Q: What surface does this nanobody cover on its target, a nucleotidyltransferase domain-containing protein from Clostridia?

Target: MYGLLKRDLDYIIKSVSKYSEIEEVIIFGSRAMGNFKKASDIDLALKGDLVDRNILRRVNEDLNEVYPIPYFLDIINYQDISNEKLKTHIDDVGKSIWHK

Starting binder: EVQLVESGGGLVQPGGSLRLSCTTSTSDFIFFLMGWYRQAPGKQRELVASITGTGKTKYADSMKGRFTISRDNARNTVFLEMNNLTTEDTAVYYCNAARLRSSREVEEYWGQGTQVTVSS

Backbone model:
């Protein structure tokens, strides 16, 4: 699933479920499109009206520094996206991996 | 690196129809968000319609119901069917192709444009 072990997905869910501000988490990019390489980054978009810079920082710390996930995770706030084509890409190819 | 070749523009009377085509030679066509934009003299370029690799479409409000975007992934081609044309549809129509370069950037290509003129 997205080239990830269930263990890795479980760590992602463990982090994001700690924060009530996060309503949904979308995996996108090459892992969602199926054209990823073995070492590809994990691209995540966080959805939630109350998601802010502090929530992003905490999730980033959990996933890139604390939990033993063997890939870099690139984590963005969906509502901060200003590029409409990036937003459309996420809306089309993104897959929900967690919903509050 | 990606070349877009547009065709199908021309002169048409009000109420008429045209079909625009845009062809690429990339092997990665299915990963591109394809779109049609237009620019009338003195105006900014605006989205007309877009279609994702999986076939999900968007239309500008003023074109909804009159224009249809479609794609043929086997032939690397995107189409715009334009019906019930008015003089307000006169513009240069541009093909656009965009895909993710990274989590924060898109790779984007434009065609040279094809002129659509609606006049009696």
């Amino acid at each position: 699933m997205y080239g990830l072990l269930k263990r890795d997905l479980d760590y992602i869910i463990k982090s994001v479920s700690k924060y009530s501000e996060i309503e949904e988490v979308i995996i996108f990019g090459s892992r969602a499109m199926g054209n990823f390489k073995k070492a590809s980054d994990i691209d995540l978009a966080l959805k939630g009206d109350l998601v802010d810079r502090n929530i992003l920082r905490r999730v980033n710390e959990d996933l890139n520094e604390v939990y033993p996930i063997p890939y870099f995770l690139d984590i963005i706030n969906y509502q901060d996206i200003s590029n409409e084509k990036l937003k459309t890409h996420i809306d089309d190819v993104g897959k929900s991996i967690w919903h509050k | 690196e990606v070349q877009l070749v547009e065709s199908g523009g021309g002169l048409v009377q009000p109420g008429g129809s045209l079909r625009l085509s845009c062809t690429t030679s990339t092997s990665d066509f299915i990963f591109f968000l394809m779109g049609w934009y237009r620019q009338a003299p003195g105006k900014q370029r605006e989205l007309v319609a877009s279609i994702t690799g999986t076939g999900k479409t968007k239309y500008a409000d003023s074109m909804k119901g009159r224009f249809t975007i479609s794609r043929d992934n086997a032939r690397n081609t995107v189409f715009l069917e334009m019906n019930n044309l008015t003089t307000e549809d006169t513009a240069v129509y541009y093909c656009n192709a965009a895909r993710l370069r990274s989590s924060r950037e898109v790779e984007e290509y434009w065609g040279q444009g094809t002129q659509v003129t609606v006049s009696s």

A: Numbering each chain sequentially, it covers a target helix bearing Lys85 and Asp92, a strand bearing Asp74 and Ile76, and a patch around Met33. None of these binders has been made or tested; structures and outcomes alike are predictions. Each design modifies the baseline, the best binder so far.

Q: Do tyrosine in place of Thr52, arginine in place of Thr54 and glutamate in place of Asn96 strengthen or weaken binding?

A: They weaken it greatly, by this estimate. Both threonines originally hydrogen-bond to target Asp92, and Asn96 to target Lys85. Larger side chains may crowd these sites, but the variant has no reliable placement.

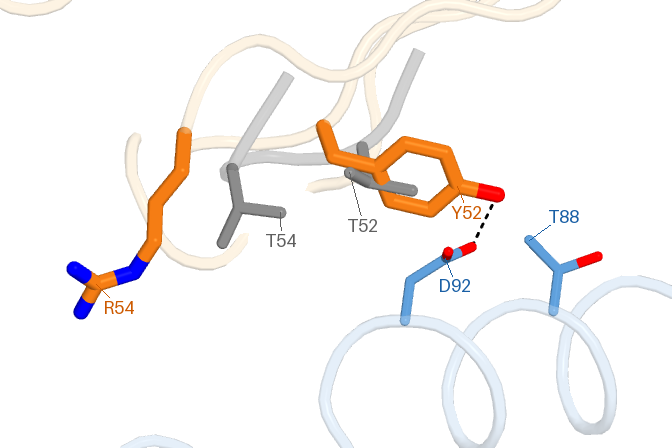
Tyrosine and arginine in place of Thr52 and Thr54 near target Thr88 and Asp92, with old side chains gray, new ones orange and target residues blue. Throughout, dashed lines are the polar contacts of just the one model drawn; the text counts only contacts that most of the models share.

Q: Would a design with asparagine in place of Lys58 and histidine in place of Asn96 bind better or worse?

A: Far worse, as predicted. The original residues hydrogen-bond to target Thr88 and Lys85, respectively. The replacements may miss those partners, though their contacts are uncertain.

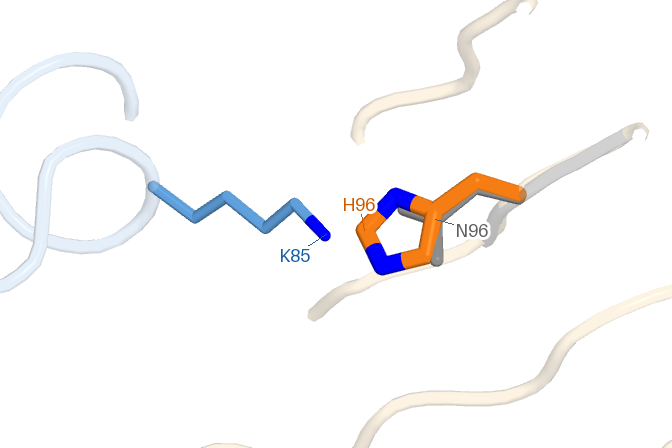
Histidine in place of Asn96, overlaid on the earlier pose beside target Lys85.

Q: Do leucine in place of Phe31 and proline in place of Ser103 compromise recognition?

A: Yes, predicted recognition suffers. Phe31 rests against target Met33 and Asn35, while Ser103 hydrogen-bonds to target Asp74. Proline cannot donate that bond, a possible cause, although no dependable pose emerges.

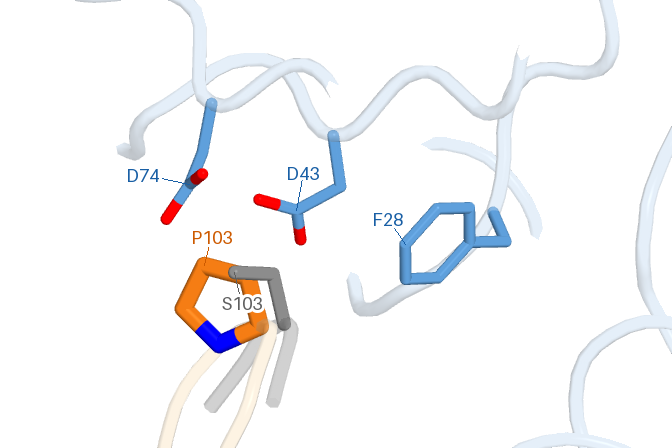
Proline in place of Ser103, near target Phe28, Asp43 and Asp74.

Q: Should tyrosine in place of Phe31 with isoleucine in place of Val106 be avoided?

A: No, the pair boosts predicted binding and joins the baseline. Isoleucine keeps valine's contacts with target Lys85 and Leu86, perhaps filling the space better. Tyrosine touches target Asn35 but loses Met33, and binder Tyr37 stops packing against Lys85, so the contacts don't clearly explain the gain.

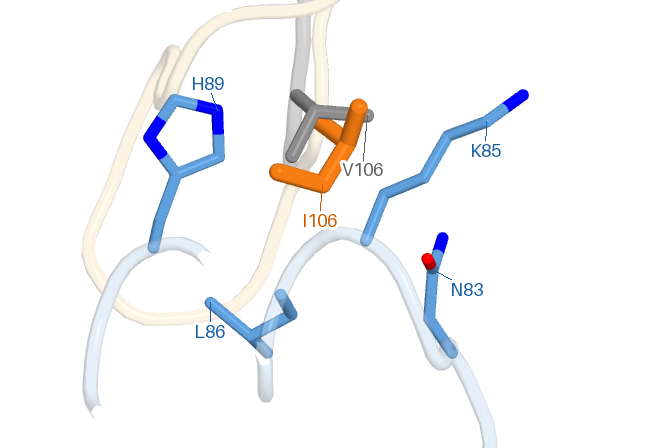
Isoleucine in place of Val106, near target Lys85 and Leu86.

Q: Is binding preserved, improved or reduced with threonine in place of Leu33, tyrosine in place of Lys56 and methionine in place of Ile106?

A: Sharply reduced, in the prediction. Leu33 and Ile106 lie against the target helix, and Lys56 forms a salt bridge with target Asp92. The new arrangement is unresolved, but losing a charge and leucine's nonpolar surface could hurt.

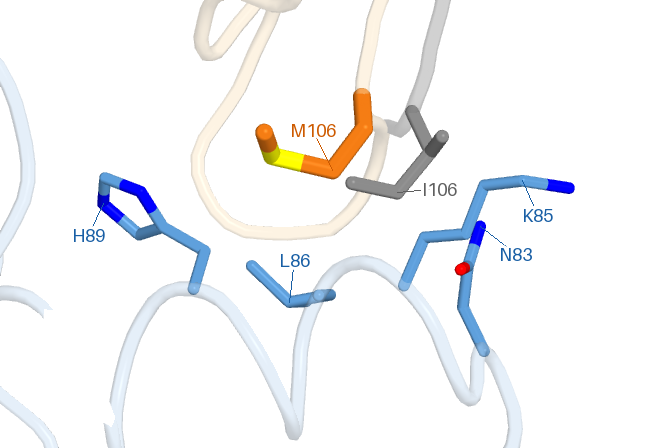
Methionine in place of Ile106, near target Lys85 and Leu86.

Q: What is the net effect of arginine in place of Lys56 and glycine in place of Arg104?

A: A large computed loss in binding. Lys56 pairs with target Asp92, while Arg104 pairs with target Asp74 and touches Ile76. Glycine removes that side chain and may loosen CDR3; the variant cannot be placed with confidence.

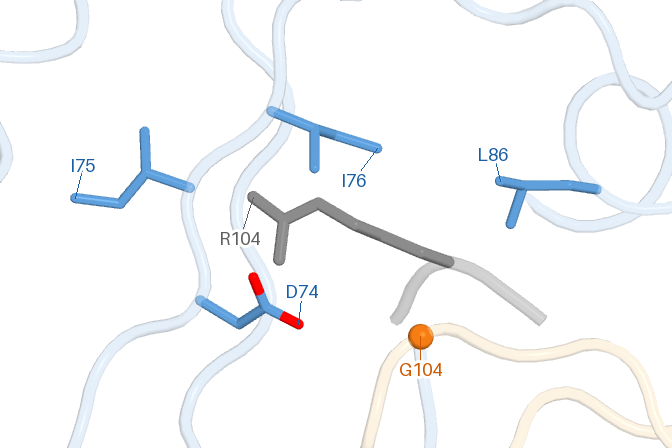
Glycine in place of Arg104, near target Asp74 and Ile76.

Q: What is your estimate for alanine in place of Gly53 and arginine in place of Ser103?

A: Predicted binding strengthens, and both carry forward. Where glycine only grazes target Asp92, alanine makes a backbone hydrogen bond. Arginine trades serine's bond to target Asp74 for a salt bridge with Asp41 and packing against Phe72. Binder Thr54 and Arg104 also gain backbone bonds, so the benefit may be shared.

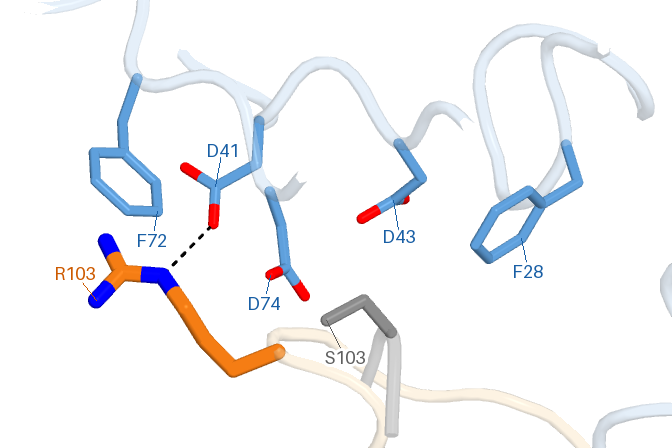
Arginine in place of Ser103, near target Asp41, Phe72 and Asp74.

Q: I'm considering ordering tryptophan in place of Tyr31, serine in place of Asn96 and phenylalanine in place of Leu100. Better or worse?

A: Worse; modelled binding drops. Tryptophan keeps target Met33 but loses Asn35, and serine loses the bond to target Lys85. Phenylalanine leaves leucine's partner, target Phe28, for Lys85 and Leu86 while keeping His89. The binder shifts, and its new Arg101 contacts apparently fail to offset losses that include Arg103's salt bridge.

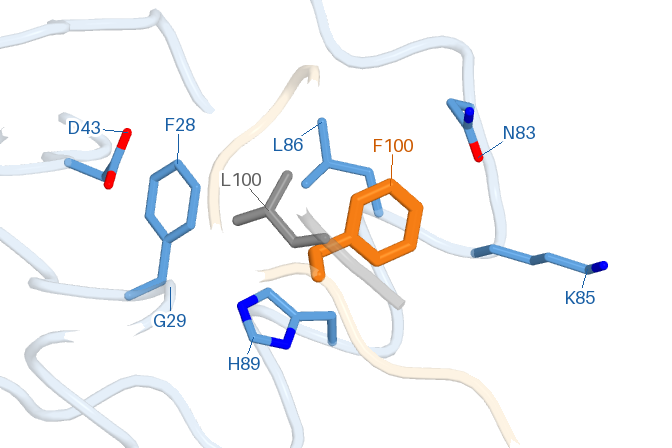
Phenylalanine in place of Leu100, near target Phe28, Lys85, Leu86 and His89.

Q: Do histidine in place of Thr54, glutamine in place of Ala98 and tyrosine in place of Arg103 compromise recognition?

A: Yes, severely, by prediction. In the baseline, Thr54 bonds to target Asp92, Ala98 brushes target Lys85, and Arg103 pairs with target Asp41. Crowding or lost charge could matter, but no trustworthy pose shows which.

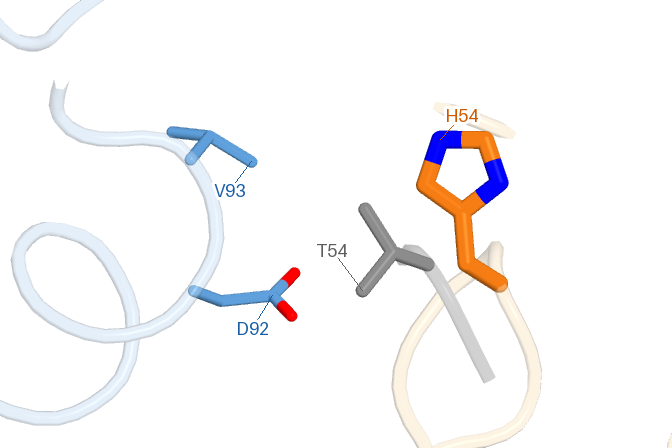
Histidine in place of Thr54, overlaid on the earlier pose beside target Asp92 and Val93.

Q: Should I avoid phenylalanine in place of Tyr31 with arginine in place of Lys56?

A: Yes, expected binding drops steeply. Both keep their target partners: Met33 and Asn35 for the ring, Asp92 for the charge. The cost may lie elsewhere, as binder Ala53 and Arg104 lose backbone bonds and Leu100 leaves target Phe28.

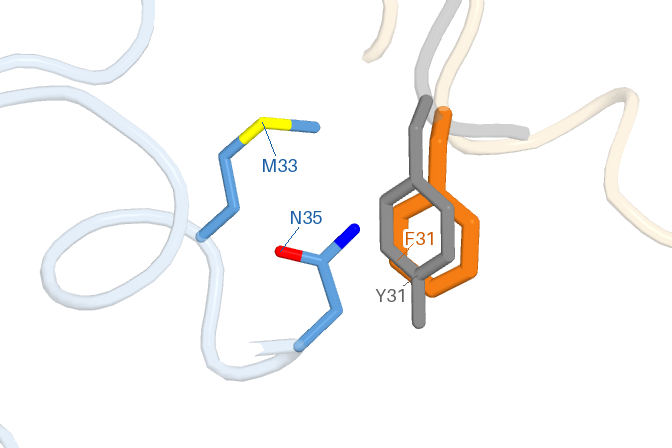
Phenylalanine in place of Tyr31, near target Met33 and Asn35.

Q: Is binding preserved with tyrosine in place of both Thr54 and Arg104?

A: It is predicted to be greatly reduced. The original residues bond to target Asp92 and Asp74, respectively. Bulky neutral rings may suit these acidic sites poorly, though the new geometry is uncertain.

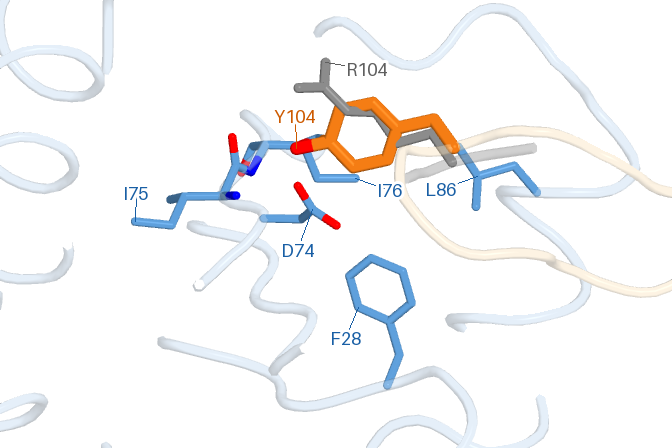
Tyrosine in place of Arg104, near target Asp74 and Ile76.

Q: What is the net effect of serine in place of Thr52, arginine in place of Lys56 and serine in place of Arg103?

A: A net loss in computed binding. Ser52 and Arg56 still engage target Asp92, and Arg56 adds a bond to target Asp91's backbone. However, Ser103 gives up target Asp41 and Phe72, while binder Ala53 and Arg104 lose backbone bonds, which may outweigh that addition.

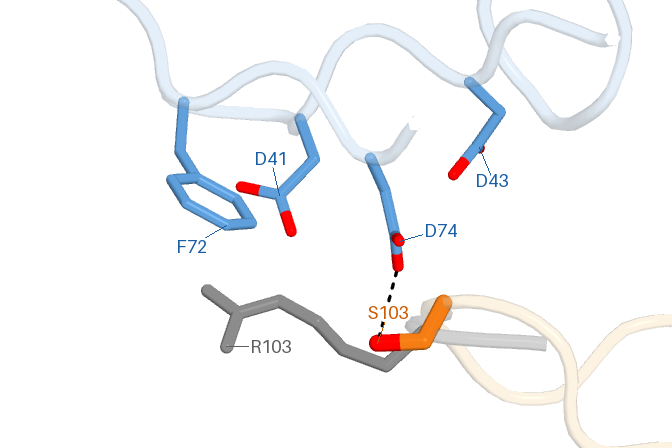
Serine in place of Arg103, near target Asp41 and Phe72.

Q: Do asparagine in place of Thr54, glycine in place of Arg101 and serine in place of Arg104 strengthen or weaken binding?

A: They strengthen it, by this estimate, giving a new baseline. Asparagine keeps threonine's contacts with target Asp92 and adds a bond to its backbone. Position 101 has no steady partner either way. Serine retains target Ile76 but loses Asp74, and binder Arg103 loses target Asp41 and Phe72. The extra bond may help, but the contacts only partly explain the gain.

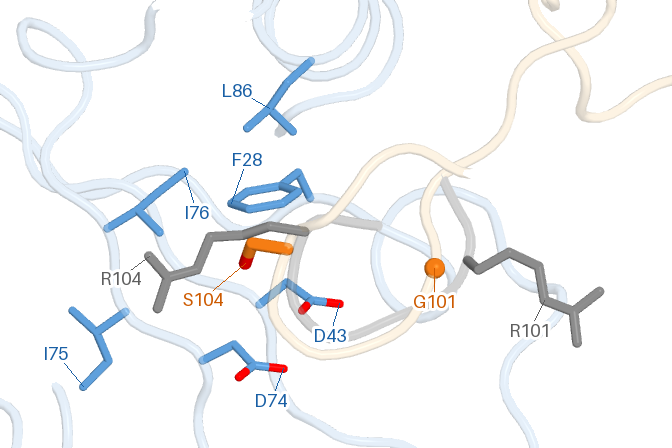
Serine and glycine in place of Arg104 and Arg101, with target Asp74 and Ile76.

Q: Would valine in place of Tyr31, tryptophan in place of Asn96 and phenylalanine in place of Ile106 bind better or worse?

A: Much worse, as modelled. Tyr31 covers target Met33 and Asn35, while Asn96 and Ile106 both meet target Lys85. Two large rings might crowd that lysine, but the binder's position is unsettled.

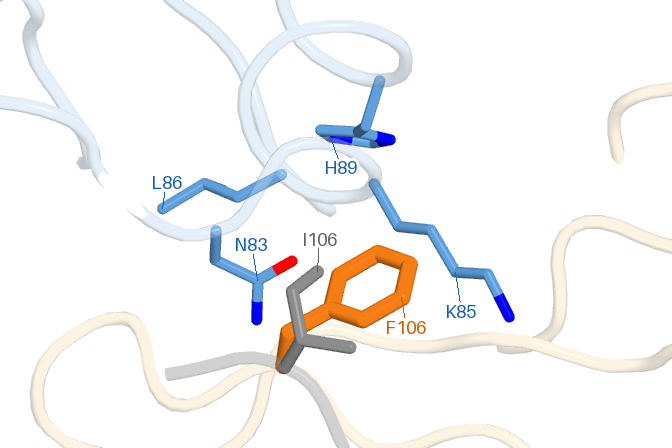
Phenylalanine in place of Ile106, near target Asn83, Lys85 and Leu86.

Q: Do tryptophan in place of Asn96 and aspartate in place of Glu108 compromise recognition?

A: Yes, predicted recognition suffers badly. Tryptophan replaces a hydrogen bond to target Lys85 with packing, the shorter aspartate keeps the salt bridge without glutamate's packing, and binder Tyr37 loses its bond there. The lysine seems to need well-placed polar partners.

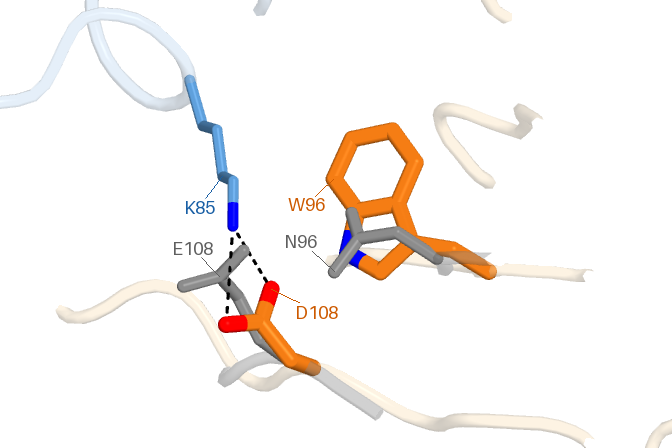
Aspartate and tryptophan in place of Glu108 and Asn96, around target Lys85.

Q: Should arginine in place of Ala53 with tryptophan in place of Glu108 be avoided?

A: Yes, computed binding falls sharply. Ala53 sits lightly against target Asp92, perhaps leaving little room, and tryptophan cannot reproduce Glu108's salt bridge to target Lys85. No reliable structure confirms either explanation.

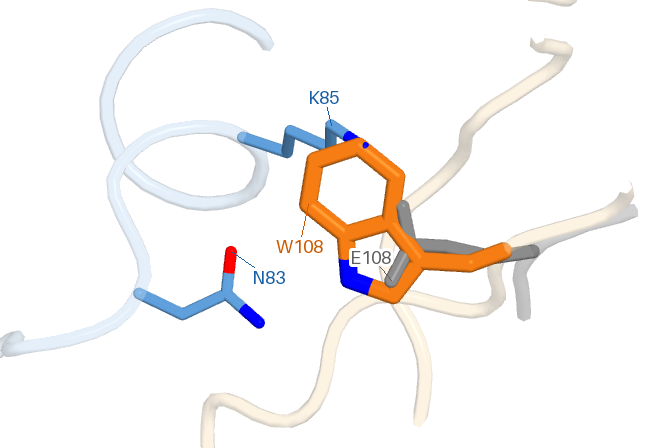
Tryptophan in place of Glu108, overlaid on the earlier pose beside target Asn83 and Lys85.

Q: Is binding preserved, improved or reduced with arginine in place of both Ile30 and Glu105, and phenylalanine in place of Tyr31?

A: Improved, in the prediction, and all are kept. Position 31 still touches target Met33 and Asn35, and the other two have no steady contact before or after. The contacts don't explain this, though added positive charge might complement the target's aspartates.

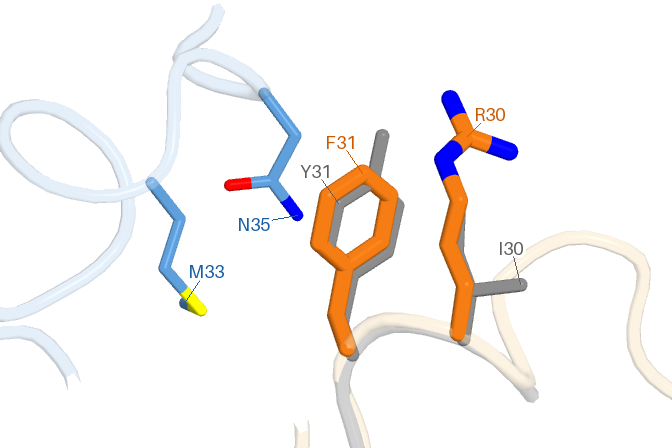
Phenylalanine and arginine in place of Tyr31 and Ile30, with target Met33 and Asn35.

Q: Which design is best overall?

A: That last one, with a confidently modelled interface and far better predicted binding than the start: EVQLVESGGGLVQPGGSLRLSCTTSTSDFRFFLMGWYRQAPGKQRELVASITANGKTKYADSMKGRFTISRDNARNTVFLEMNNLTTEDTAVYYCNAARLGSRSRIEEYWGQGTQVTVSS

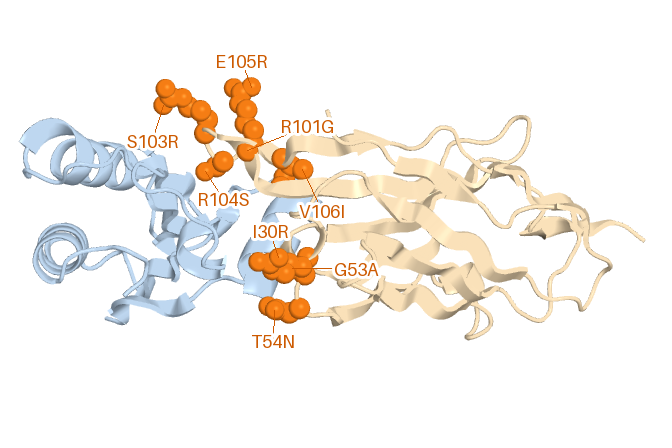
The final complex, with the target pale blue, the binder pale orange and side chains that differ from the start as orange spheres.

Q: What does this target want from a binder?

A: The predictions favor polar partners around target Lys85: binder Tyr37, Asn96 and the acidic Glu108. At target Asp92, they favor compact residues that hydrogen-bond through side chain or backbone, here Thr52, Ala53 and Asn54. Aliphatic Leu33, Leu100 and Ile106 cover the target helix, and phenylalanine or tyrosine at binder position 31 suits the Met33 patch. Binder Arg103's backbone and Ser104 meet the target strand without needing a salt bridge.

Designs that replace binder Asn96 or Glu108, put bulky residues at positions 52 to 54, or carry arginine in place of Lys56 are all disfavored. Because substitutions always come in groups, these are patterns to avoid, with no single change shown to be responsible.